# Nanobody mutations against a ribbon-helix-helix protein

The target is a ribbon-helix-helix domain-containing protein from Alphaproteobacteria.

Target sequence: MAEVRAEGAPTIALDPGDQRLEKHSVTLFQHRTSLSLEPPFWAALRRLAAARGQSLNALIAEIDAARSGNLSSALRVWVLQQISAGR

Starting nanobody, numbered sequentially along the chain: QVQLQESGGGLVQPGGSLRLSCAASGLTSSLYFMSWYRQAPGKERELVATTLSSGGFEQYADSVKGRFTISRDNAKNTVSLQMNSLKPEDTAVYYCNLIVWRAGQFYNYWGQGTQVTVSS

Computed backbone of the complex, before any changes:
């Protein structure tokens, strides 16, 4: 097979909303809390929760229970580590 | 296509400093992580430091806080890791990692790694 590099990959379309924080309410073990994350992180959390057979809320609660910093930062790092590991 | 090139590794005495750099070519996305991981012999690869392209988010492993600083040069799509007060425990292969949001998905890219050795 002739190697043709995919140099013609489409120009990435900038979506100004991809960097805008979206606020969601989640119910954690003790109470409702409000979280703000960029939309790609919400998309990743939903996908990874589904892949693990969990609700989004259950996944967030699990990460909350294991964290040592603020929850939003813990969620970003968790997503980063999942993606870097090929998930 | 995205390519990553690390540089700046080497041999240094305890207490010394090194500056690692990672240059990304082919990157056009507005949202991405640039991160440093390290892997010592016989250990799992661990996150050392990360920064998000939008700014305002940096995280460090507890073992390097106060000694290492991640910084970005957006004009050159380069991330650097300033490593001060180096210890023998910092000896590892350091890998640049880029995670890019594009077309509704995250894409994951790794560099080839650069060796850092801290020894007397």

All structures and binding effects here are predictions, not measurements, and may be mistaken.

## Design 1: S30I

Q: What does S30I do in the nanobody's CDR1?

A: Predicted affinity stays about the same. S30 makes a backbone hydrogen bond with target Q19, whereas isoleucine only grazes that residue, so the bond seems dispensable. The starting design remains the running best.

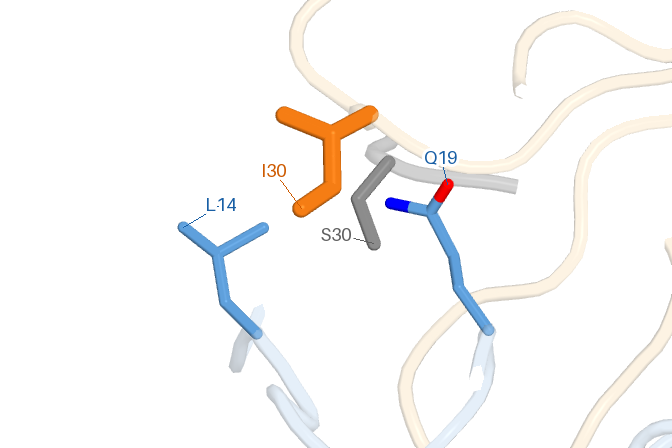
S30I near target L14 and Q19, with the old side chain gray, the new one orange and target residues blue. Here and below, any dashes link polar atoms that lie close in one sampled model; the text goes by what most predictions agree on, which may be fewer bonds.

## Design 2: S30G

Q: What if S30G removes that side chain altogether?

A: The design comes out level in the prediction. Glycine only brushes target L14 and Q19, and binder L47 and T50 lose contact with target L80, at no evident cost. Serine stays.

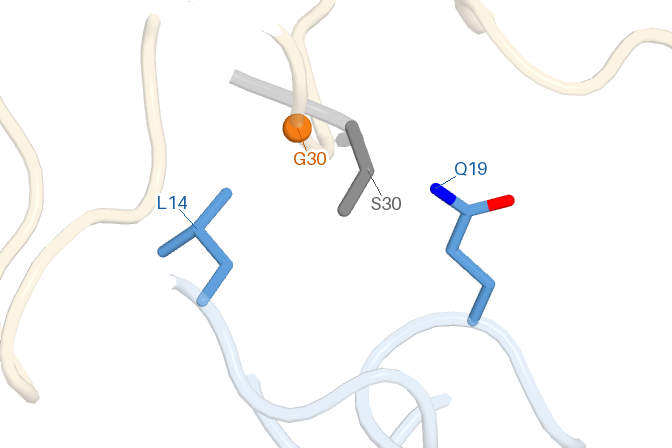
S30G with target L14 and Q19.

## Design 3: L31Y

Q: How does L31Y, an aromatic substitution in CDR1, fare?

A: The modelled interaction hardly changes. Tyrosine keeps leucine's contacts with target Q19 and P40, reaches L14 and D18, and hydrogen-bonds to the D18 backbone. Binder L47 and T50 meanwhile leave target L80, which may offset those gains. Leucine is kept.

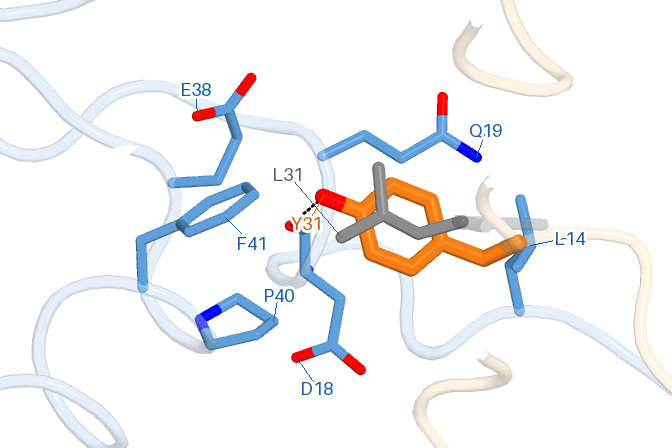
L31Y among target L14, D18, Q19, E38, P40 and F41.

## Design 4: S30D

Q: Does a negative charge from S30D matter in CDR1?

A: Predicted affinity is essentially unchanged. Aspartate gives up the hydrogen bond to target Q19 and sits at the fringe of L14 and Q19, where water can probably accommodate its charge. It is not carried forward.

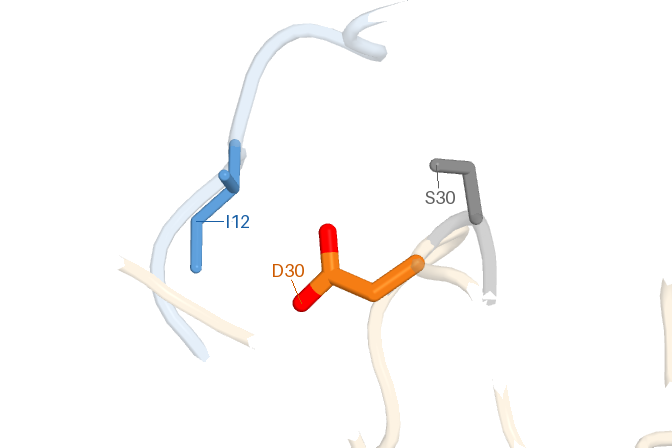
S30D with target I12, the old binder overlaid on the new pose.

## Design 5: Q105E

Q: What about adding a charge in CDR3 with Q105E?

A: This design ties with the running best in the prediction. Neither side chain touches the target consistently, so the charge probably has little to act on. Glutamine stays.

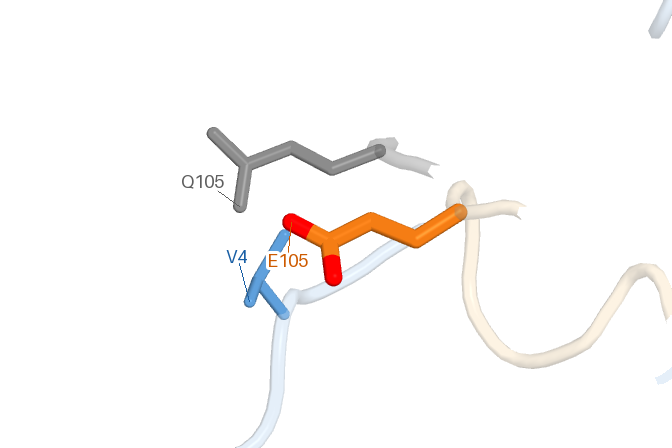
Q105E with target V4.

## Design 6: F33Y

Q: What follows when F33Y adds a hydroxyl in CDR1?

A: The modelled interaction gets weaker. Both rings lie against target F41 and L80, but with tyrosine the nanobody shifts. Binder L31 loses target P40, and binder L47 and T50 lose L80. This hydrophobic patch may have no good place for a hydroxyl, and F33 is retained.

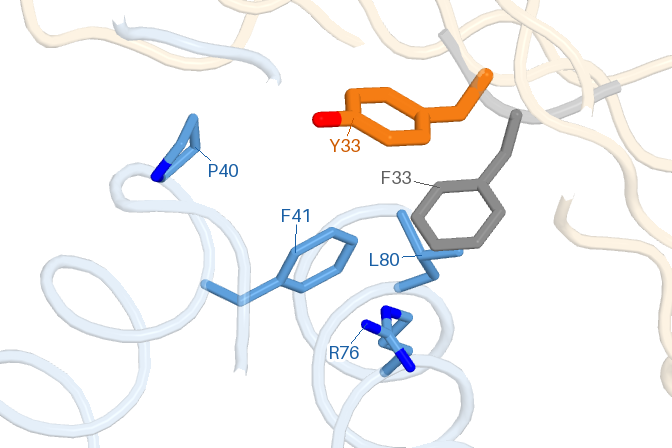
F33Y with target P40, F41, R76 and L80.

## Design 7: L52F

Q: How does the larger side chain of L52F affect CDR2?

A: Predicted affinity is lower. Phenylalanine meets target F41 just as leucine does, but the pose moves and binder L47 loses target L80. The rigid ring is plausibly too bulky here, so L52 stays.

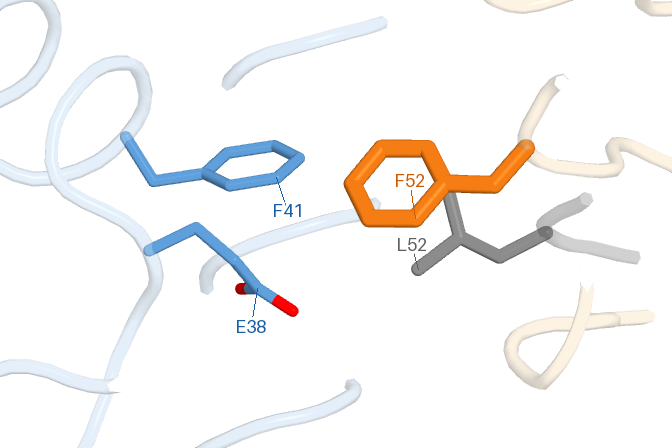
L52F beside target E38 and F41.

## Design 8: F57L

Q: What happens with F57L, also in CDR2?

A: It comes out ahead in the prediction. Phenylalanine rests on target S73 and R76, and leucine keeps both while adding V77. A smaller, more flexible hydrophobic side chain may fit this helix surface more comfortably. This design becomes the running best.

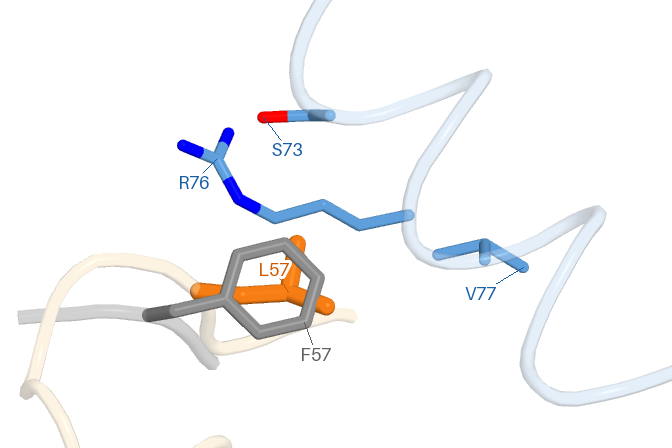
F57L against target S73, R76 and V77.

## Design 9: V100Y

Q: What does V100Y do in CDR3?

A: The modelled interaction gets stronger. Neither valine nor tyrosine has a lasting target contact, although binder L31 and S54 now touch target E38. The effect may be indirect, perhaps through loop shape, but the contacts do not establish a cause. Y100 joins L57 in the running best.

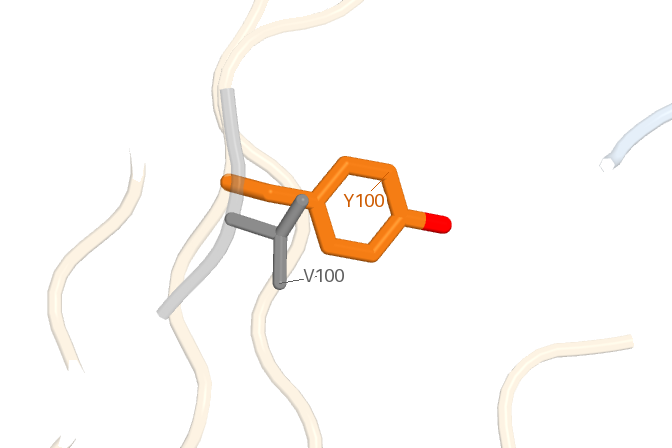
V100Y, with no target residue close enough to draw.

## Design 10: I99M and Y100L

Q: How do I99M and Y100L fare together in CDR3?

A: The pair comes out behind in the prediction. Methionine keeps isoleucine's contacts with target L80 and I83 but misses S84, while L100, like tyrosine, makes no stable contact. Binder F106 gains target F41, but binder N108 loses its hydrogen bond to the S84 backbone and S54 leaves target E38. Either mutation could be responsible, and neither is kept.

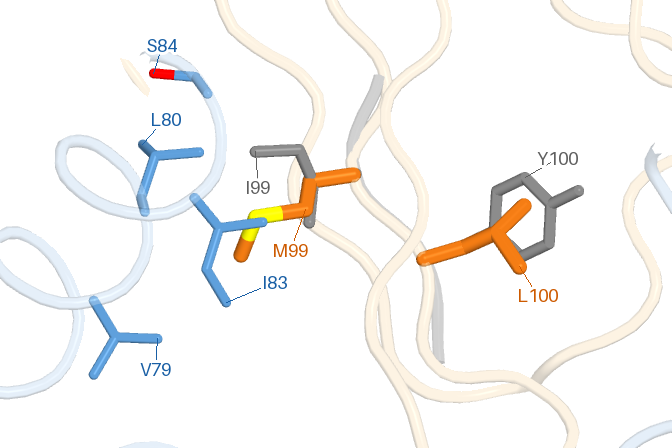
I99M and Y100L with target V79, L80, I83 and S84.

## Design 11: G56S and L57F

Q: What is the effect of G56S with L57F in CDR2?

A: Predicted affinity is lower. Position 56 goes from skimming target S73 and R76 to skimming E38, and binder S54 loses its contacts with target Q19 and E38, including a hydrogen bond to E38. F57 touches the same three residues as L57, so reaching V77 cannot alone explain leucine's earlier advantage. The result fits a preference for leucine, though losing glycine's flexibility may also matter. Both mutations are dropped.

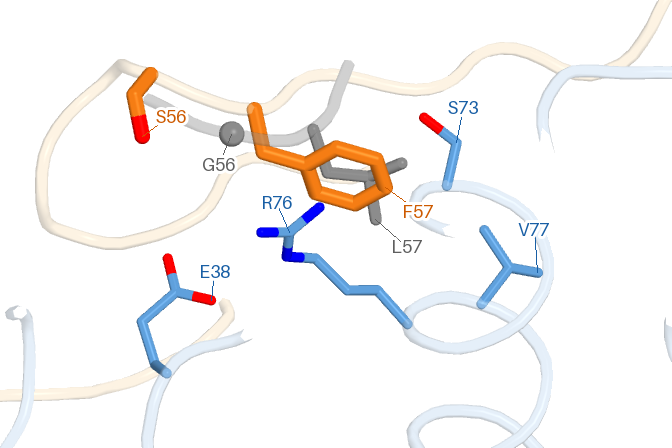
G56S and L57F with target E38, S73, R76 and V77.

## Design 12: G26V and F106T

Q: What comes of pairing G26V in CDR1 with F106T in CDR3?

A: The modelled interaction holds about steady. Position 26 has no regular target contact either way. F106 covers target P40, A44 and I83, while threonine reaches only I83. Binder W101 trades target D18 for F41 and I83, possibly filling in for the missing ring, and binder L31 picks up D18. The running best is unchanged.

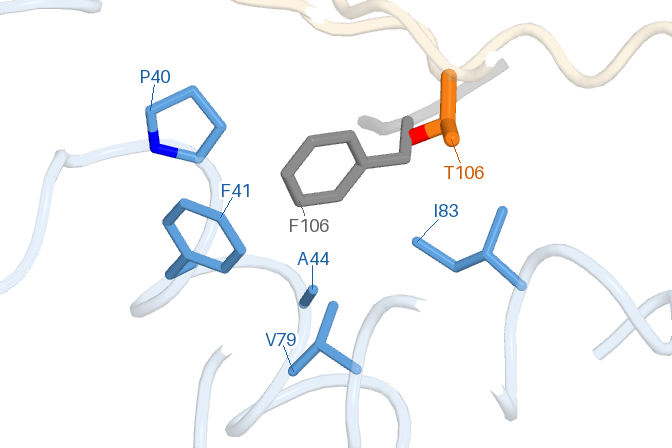
F106T with target P40, F41, A44, V79 and I83.

## Design 13: T28E and I99V

Q: How does T28E in CDR1 combine with I99V in CDR3?

A: Predicted affinity is higher. T28 only grazes target L14, whereas glutamate rests against I12. The smaller valine preserves isoleucine's contacts with target L80, I83 and S84. Binder L31 and F106 gain target F41, and binder W110 gains a hydrogen bond to the S84 backbone, though S54 loses packing against target E38. The nanobody may seat more snugly, but neither mutation can be credited alone. Both enter the running best.

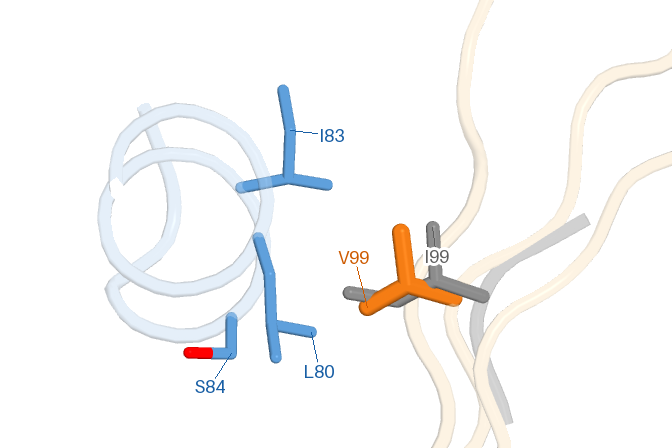
I99V against target L80, I83 and S84.

## Design 14: S30G and N97S

Q: What happens when S30G in CDR1 accompanies N97S in CDR3?

A: The modelled interaction gets weaker. Glycine loses serine's hydrogen bond and packing with target Q19. N97 lightly touches target L80 and S84, and S97 only S84. Binder V99 loses S84 and binder N108 loses I83, despite new contacts for L31 and S54. S30G alone was neutral in the starting design, which points tentatively to N97S or the combination. Neither is adopted.

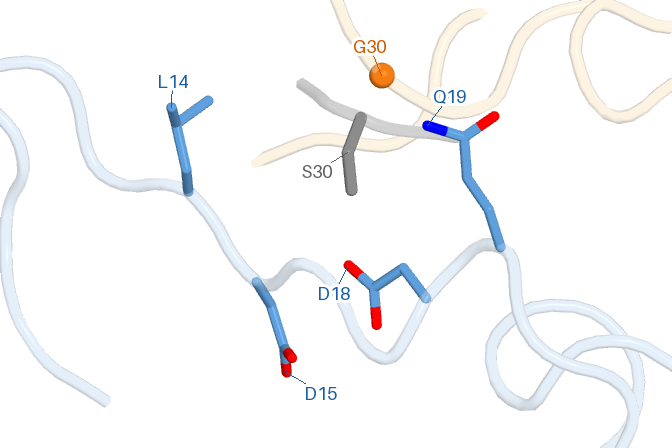
S30G near target L14, D15, D18 and Q19.

## Design 15: F33L and S53M

Q: How does the design respond to F33L in CDR1 with S53M in CDR2?

A: It comes out far behind in the prediction. F33 spans target F41, R76 and L80, while leucine touches L80 and Q81 in a shifted pose. Position 53 has no persistent contact before or after. New hydrogen bonds form to target Q81 and S84, but binder L31 loses target E38 and P40. Losing the ring is a plausible cause, although S53M is not tested alone. The running best stands.

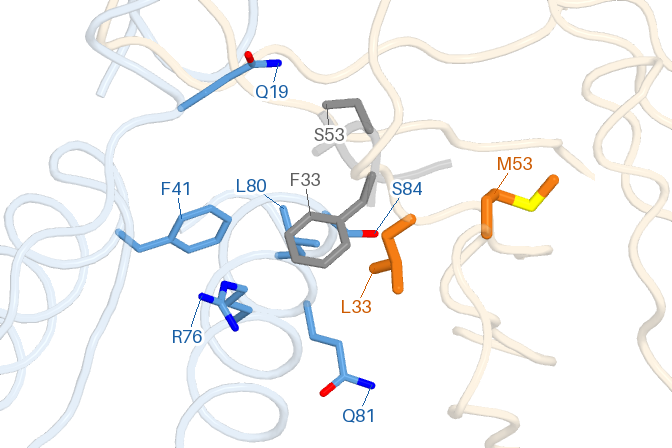
F33L and S53M with target Q19, F41, R76, L80, Q81 and S84.

## Design 16: F33T and V99R

Q: What do F33T in CDR1 and V99R in CDR3 do together?

A: Predicted affinity is much lower. The complex cannot be placed reliably, so the new contacts are unknown. F33 and V99 both cover target L80, and a small polar residue and a long charged one probably suit that hydrophobic surface poorly. Their effects cannot be separated, and both are discarded.

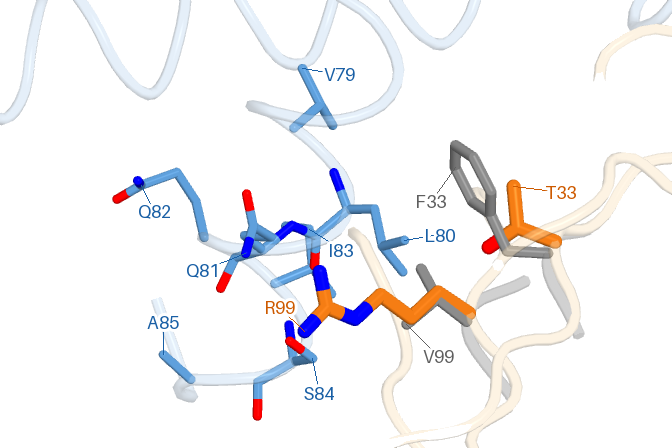
F33T and V99R overlaid on the earlier design's pose, with target residues V79 through A85.

## Design 17: S30E

Q: What does the longer acidic side chain of S30E do in CDR1?

A: The prediction puts it level with the running best. Glutamate still leans on target Q19 but lacks serine's hydrogen bond, again suggesting a tolerant position. S30 stays.

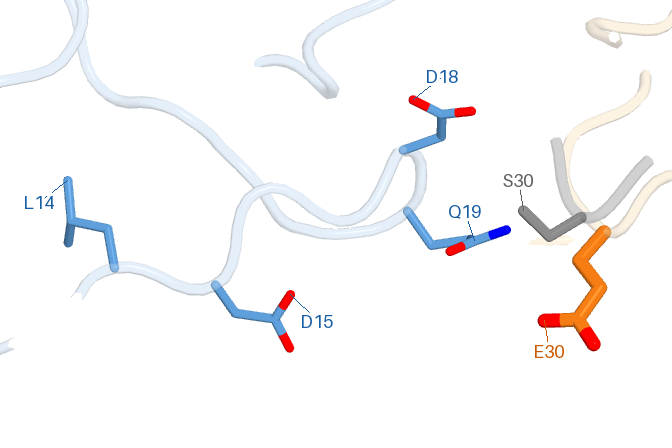
S30E with target L14, D15, D18 and Q19.

## What the target favors

The overall best is design 13, carrying T28E, F57L, I99V and V100Y. Its predicted affinity is much higher than the starting design's, and its interface is modelled with confidence.

Final sequence: QVQLQESGGGLVQPGGSLRLSCAASGLESSLYFMSWYRQAPGKERELVATTLSSGGLEQYADSVKGRFTISRDNAKNTVSLQMNSLKPEDTAVYYCNLVYWRAGQFYNYWGQGTQVTVSS

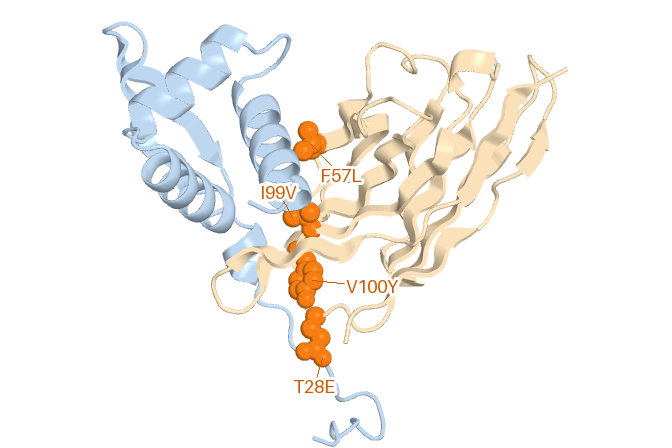
The final complex, with the target pale blue, the binder pale orange and side chains that differ from the start as orange spheres.

The predictions favor hydrophobic coverage of target P40, F41, V77, L80 and I83. On the binder, that means phenylalanine at 33, leucine at 52 and 57, and a compact branched residue such as valine at 99. Binder L31, W101 and F106 also cover P40, while L47 and T50 meet L80. Binder Y37, N108 and W110 hydrogen-bond to the target around I83 and S84, though these three are never mutated.

Tyrosine is favored over valine at binder position 100 despite making no steady contact, and E28 is supported only alongside V99. Positions 30 and 105 tolerate the single mutations tried, and the ring at 106 appears replaceable.

The predictions argue against a hydroxyl on the ring at 33 and extra aromatic bulk at 52 or 57. Less certainly, since the evidence comes from paired mutations, they disfavor shrinking residue 33, lengthening or charging residue 99, and replacing N97 with serine.